# Reading the interface of a minibinder against adenylate kinase

The starting design is a helical, 93-residue minibinder modelled against adenylate kinase from *Hydrogenovibrio crunogenus*.

Target sequence: MKFILLGAPGAGKGTQAQFLTKEFNIPQISTGDMLRAAIKAQTPMGKMAKEFMDAGKLVTDEIIIGLVKDRIAEPDCANGFLLDGFPRTVPQADALKAAGVEIDAVIEIDVPDSEIVNRMAGRRVHPASGRTYHITYNPPKVDDKDNETGDDLIQREDDKAEVVLDRLKVYHEQTAPLIGYYKAEAEKNDQLKYIQVDGTQPIDTVEKSILSALK

Starting binder: GEEEFYRKRYGMSKKNFEKEYEVQSKNMKAYLKAGLSSEQIFEAMEKQAKDESVFRGTMLMKILLILAKSKDKELKKLAREILKGLGINVKDD

The binder's loop from Glu52 to Arg56 reaches in among the target's Lys13, Arg88, Arg123 and Arg156. Helix 1 lies near target Leu58 and Gln92, helix 2 runs past target Glu157 and Arg167, and helix 3 faces target Asp33 and Arg36. Helix 4 and the tail cover the target from Lys50 to Leu58.

Every structure and effect described here comes from a computer model's assessment of the interface, not from measurement.

## The helices around the central loop

What happens with isoleucine in place of Val23 and phenylalanine in place of Leu86? The valine rests against target Glu157, Asp158 and Val163, and the leucine against target Arg36.

Predicted affinity is about the same, so the start remains the running best. Both larger side chains keep the old partners, suggesting that the extra bulk fits but adds little.

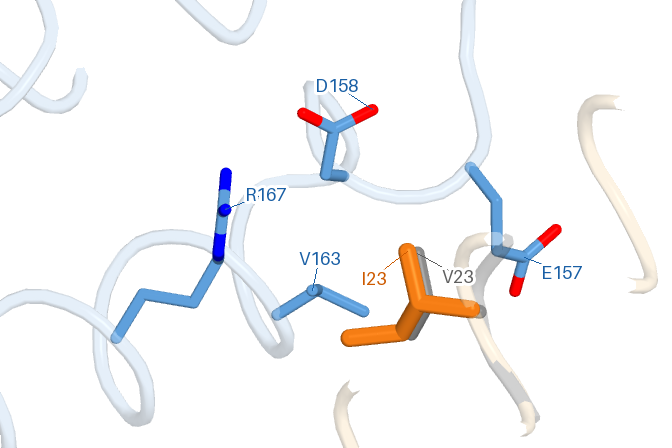
Isoleucine in place of Val23 near target Glu157, Asp158, Val163 and Arg167, with the old side chain gray, the new one orange and target residues blue. Here and below, any dashes link polar atoms that lie close in one sampled model; some don't hold up in repeat predictions, and the text doesn't count them.

Binder Glu46 leans on target Arg36 and forms a salt bridge with it, close to the like charge of target Asp33. How does aspartate in place of Glu46 fare?

Computed binding goes up, and this design becomes the running best. Asp46 keeps the salt bridge but no longer lies against the arginine. A shorter acid may hold the pairing with less freedom to lose, although target Asp33 is still close.

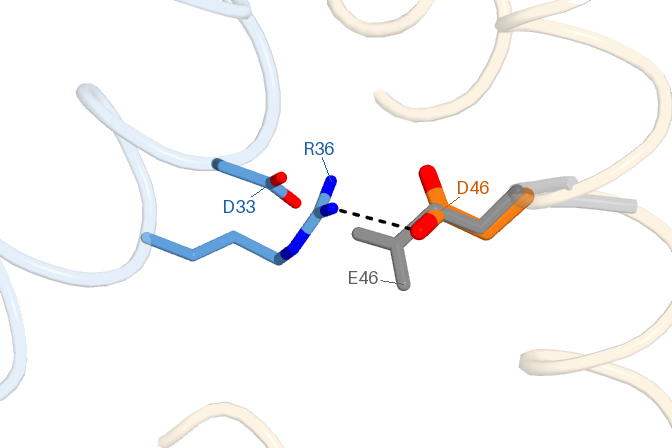
Aspartate in place of Glu46, with target Asp33 and Arg36.

What about tyrosine in place of Glu20 with isoleucine in place of Met59? The glutamate forms a salt bridge with target Arg167, while the methionine grazes target Arg88.

This design is expected to be a weaker binder and is set aside. Ile59 settles against target Arg88, but Tyr20 finds no lasting partner. The lost salt bridge is a plausible cause, though the swaps are not tested separately.

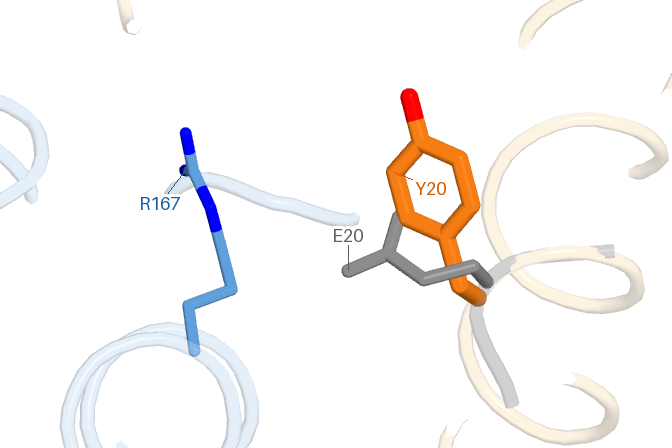
Tyrosine in place of Glu20, with target Arg167.

Binder Asp51 makes no consistent contact with the target. What does glutamate in place of Asp51 do?

Computed binding holds level, and the swap is not kept. The longer acid only brushes target Lys13 and Arg123, probably too lightly to profit from their charge.

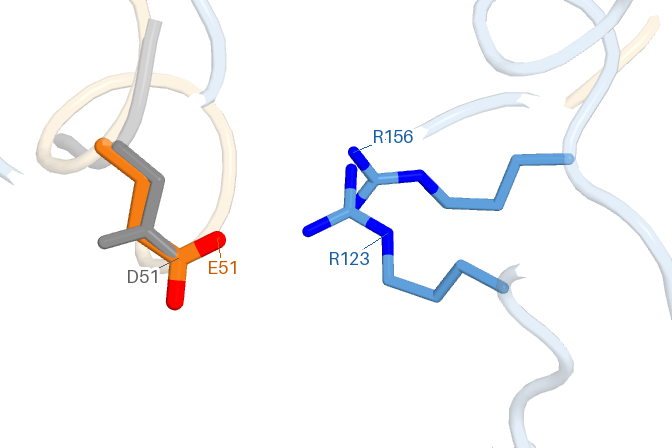
Glutamate in place of Asp51, with target Arg123 and Arg156.

Binder Lys50 pairs with target Asp33 but also sits near the positive target Arg36. What follows from asparagine in place of Lys50?

Predicted affinity hardly moves, so lysine stays. Asn50 hydrogen-bonds to target Ser30. That bond and the relief from repulsion may offset the lost salt bridge.

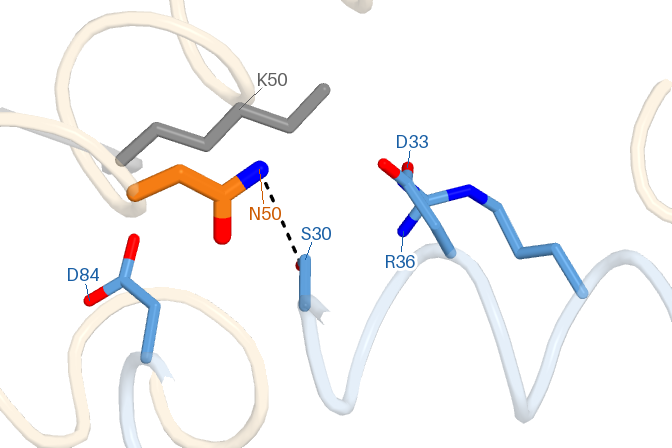
Asparagine in place of Lys50, with target Ser30, Asp33, Arg36 and Asp84.

How does the design respond to histidine in place of Asn16, which lies against target Val170?

It is expected to bind about as well, and the running best stands. His16 touches the same valine. Binder Lys19 loses its salt bridge to target Asp166, apparently at little net cost.

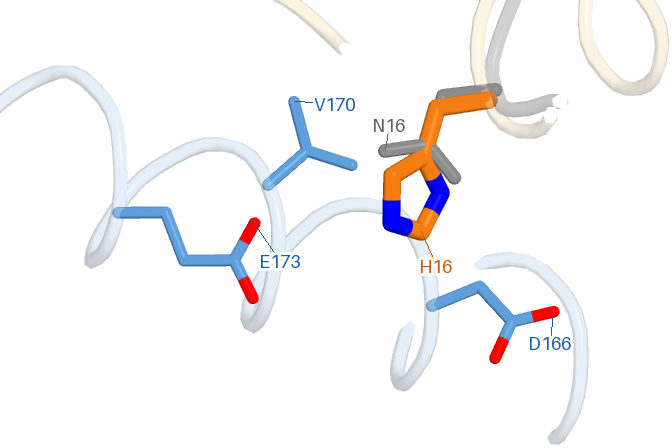
Histidine in place of Asn16, with target Asp166, Val170 and Glu173.

In the running best, Phe42 rests on target Arg36 and Ser53 just reaches target Lys13. What comes of glutamine in place of Phe42 and threonine in place of Ser53?

Computed binding goes down, and neither swap is kept. Gln42 only skims the arginine, while Thr53 meets target Pro9. An aromatic ring may cover arginine better, or a branched residue may suit the loop poorly; this design cannot tell the two apart.

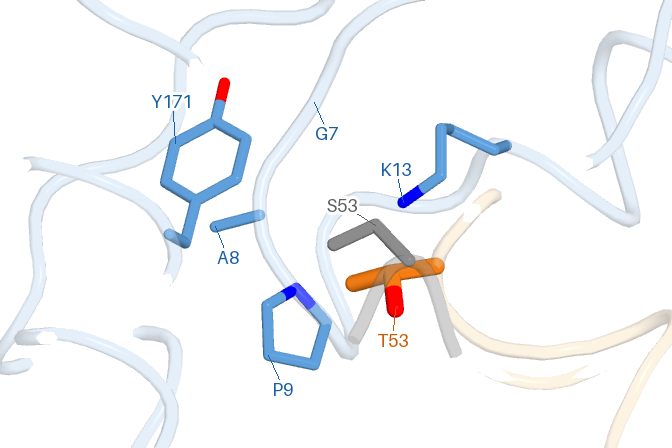
Threonine in place of Ser53, with target Gly7, Ala8, Pro9, Lys13 and Tyr171.

Target Val170 offers binder Asn16 a nonpolar surface. What is the effect of methionine in place of Asn16?

Predicted affinity is essentially unchanged, and asparagine stays. Met16 reaches target Asp166 as well as Val170. With asparagine, histidine and methionine all comparable, this position seems tolerant.

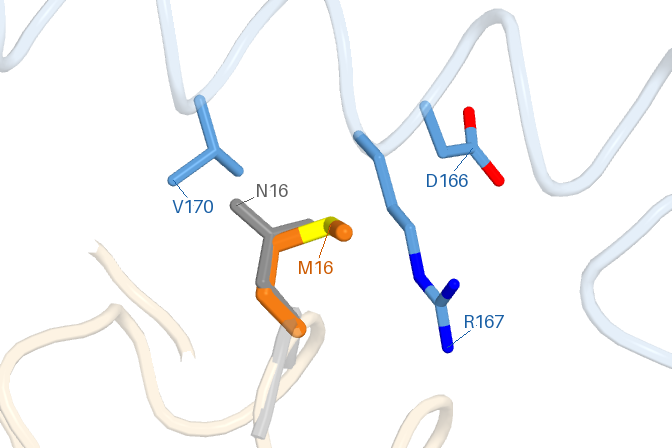
Methionine in place of Asn16, with target Asp166, Arg167 and Val170.

## The target surface from Arg36 to Asp61

On helix 4, binder Lys62 lies against target Leu58. What happens with aspartate in place of Lys62?

Computed binding goes up sharply, and Asp62 joins Asp46 in the running best. It still touches target Leu58. On helix 1, binder Phe5 regains contact with that leucine, and binder Lys8 and Arg9 recover hydrogen bonds to target Thr89 and Val59. An acid may suit the neighborhood of target Lys57 or help seat helix 1, but its direct contact does not explain so large an effect.

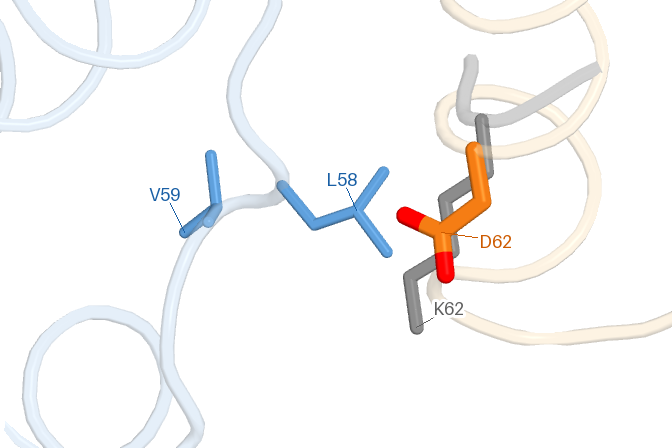
Aspartate in place of Lys62, with target Leu58 and Val59.

At that same contact with target Leu58, how does threonine in place of Asp62 compare?

Predicted affinity is much lower, so aspartate stays. Thr62 still meets the leucine, but binder Ser53 loses target Gly7 and Tyr171, and binder Thr58 loses target Ile64. Since both lysine and a small neutral residue fall far short of aspartate, negative charge probably matters more than shortness alone.

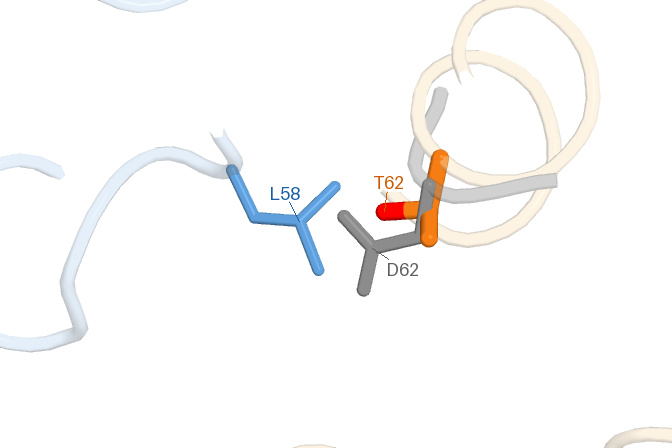
Threonine in place of Asp62, with target Leu58.

Binder Arg9 touches target Leu58, hydrogen-bonds to target Val59 and Gln92, and forms a salt bridge with target Asp61. Binder Leu65 covers target Met53 and Leu58. What do proline in place of Arg9 and lysine in place of Leu65 bring?

The design is expected to be a weaker binder and is dropped. Pro9 keeps the backbone bond to target Gln92 and meets target Thr60, but gives up arginine's other contacts. Lys65 trades target Leu58 for a salt bridge with target Asp54. Lost polar contacts, proline's strain on a helix or reduced nonpolar cover could each contribute.

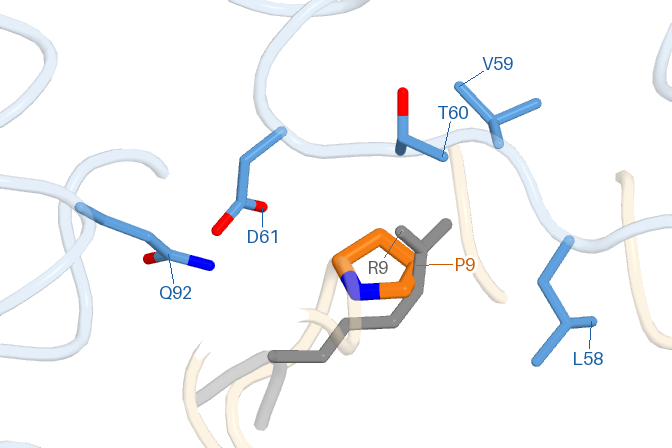
Proline in place of Arg9, with target Leu58, Val59, Thr60, Asp61 and Gln92.

What results from threonine in place of Gly11 and aspartate in place of Phe42? The loop glycine grazes target Thr89 and Gln174, and the ring lies on target Arg36.

Computed binding goes down steeply, and the running best stands. The model cannot place this binder reliably, so no new contacts can be read. The loop may need glycine's flexibility, or the interface may need the ring. Both designs lacking Phe42 fare worse, but each carries another swap.

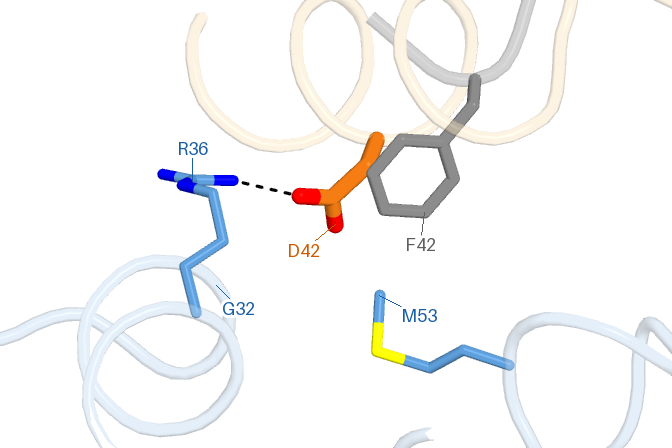
Aspartate in place of Phe42, with target Gly32, Arg36 and Met53.

In the binder's tail, Asn89 hydrogen-bonds through its backbone to target Asp54. How does aspartate in place of Asn89 do?

Predicted affinity is much as before, and the swap is left behind. Asp89 makes the same bond, which presumably depends little on the side chain.

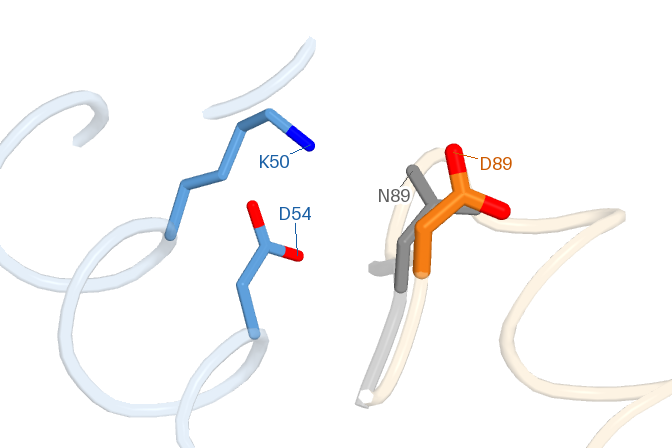
Aspartate in place of Asn89, with target Lys50 and Asp54.

And leucine in place of Lys69, which only brushes target Ala55 and Gly56?

Computed binding stays level, so lysine remains. Leu69 sits against target Gly56, but glycine probably offers too little surface to reward a nonpolar partner.

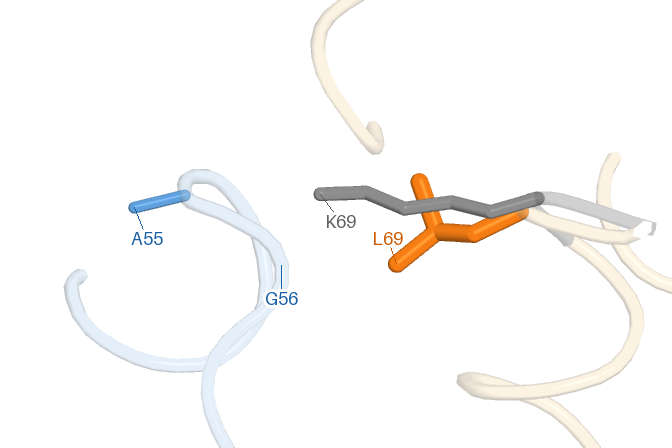
Leucine in place of Lys69, with target Ala55 and Gly56.

## Helix 2, the central loop and the tail

Binder Val23 now touches target Glu157 and Asp158, while binder Met59 skims target Arg88. What happens with leucine in place of each?

The design is expected to bind about equally well and is not carried forward. Leu23 also reaches target Val163 and Arg167, while Leu59 has no stable contact. Binder Lys26 loses its salt bridge to target Glu157, so gains and losses may cancel.

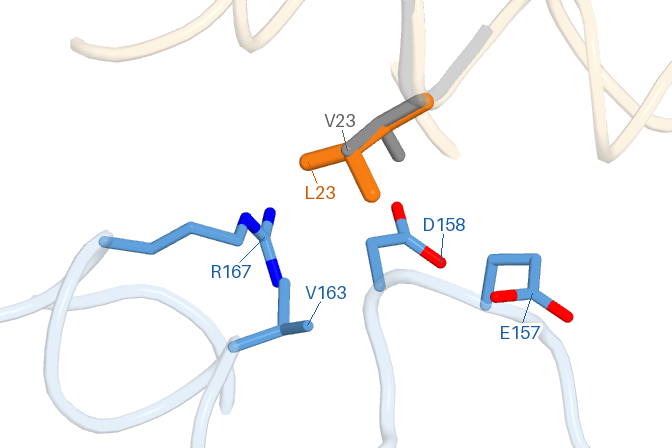
Leucine in place of Val23, with target Glu157, Asp158, Val163 and Arg167.

Binder Asp51 now grazes target Lys13 and Gly14, and binder Glu52 pairs with target Arg167 near the like charge of target Asp158. What about glutamate in place of Asp51 together with aspartate in place of Glu52?

Predicted affinity is higher, and both swaps enter the running best. Glu51 just reaches target Lys13 and Asp52 keeps its predecessor's partners, so these contacts do not explain the gain. Glu51 alone has no clear effect in an earlier design, which hints at the shorter acid at 52, but the background differs and the pair may act together.

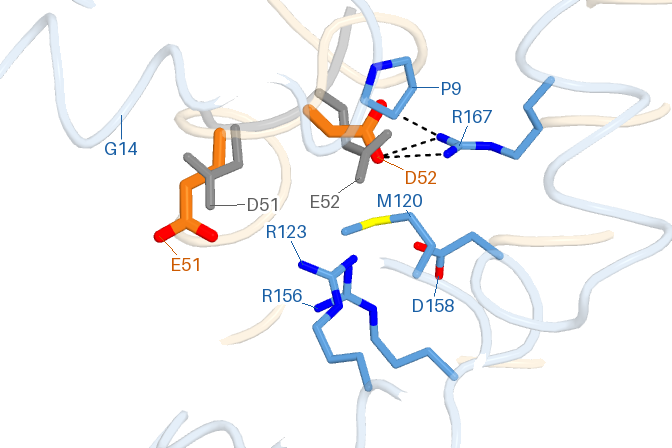
Aspartate in place of Glu52 and glutamate in place of Asp51, with target Pro9, Gly14, Met120, Arg123, Arg156, Asp158 and Arg167.

What follows from glutamine in place of Glu51 and leucine in place of Ile88? The glutamate lightly touches target Lys13, and the isoleucine rests on target Ile39 and Met53.

Computed binding shows no clear change, and neither swap is kept. Gln51 brushes target Lys13 and Gly14, while Leu88 keeps target Met53 and exchanges target Ile39 for Lys50. Unless the effects cancel, neither the charge at 51 nor the branching at 88 seems critical.

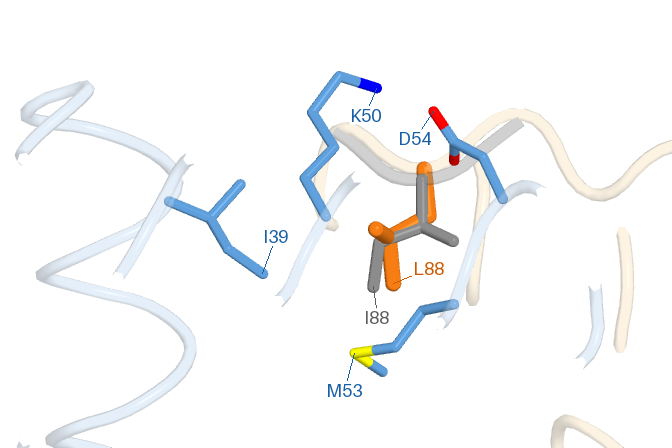
Leucine in place of Ile88, with target Ile39, Lys50, Met53 and Asp54.

## The whole interface

The best design overall carries Asp46, Glu51, Asp52 and Asp62, and its predicted affinity is far higher than that of the start.

Final binder: GEEEFYRKRYGMSKKNFEKEYEVQSKNMKAYLKAGLSSEQIFEAMDKQAKEDSVFRGTMLMDILLILAKSKDKELKKLAREILKGLGINVKDD

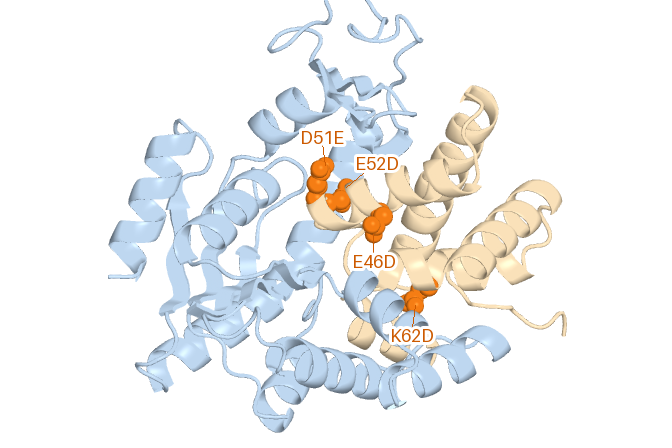
The final complex, with the target pale blue, the binder pale orange and side chains that differ from the start as orange spheres.

The predictions favor short acids at particular binder positions. The clearest is aspartate at 62, against target Leu58, followed by aspartate at 46, paired with target Arg36. Aspartate at 52, facing target Arg167, is favored in combination with glutamate at 51.

Less certainly, because the evidence comes from paired swaps, they favor keeping binder Arg9 for target Val59 and Asp61, binder Glu20 for target Arg167, the ring of binder Phe42 on target Arg36, and nonpolar binder Leu65 over target Met53 and Leu58. The same holds for the binder's small loop residues Gly11 and Ser53. Binder positions 16, 23, 50, 51, 69, 86, 88 and 89 tolerate the alternatives tried, and added bulk alone brings no predicted gain there.

The predictions argue against lysine or threonine at 62, and against the combinations that remove the ring at 42 or the salt bridges at 9 and 20.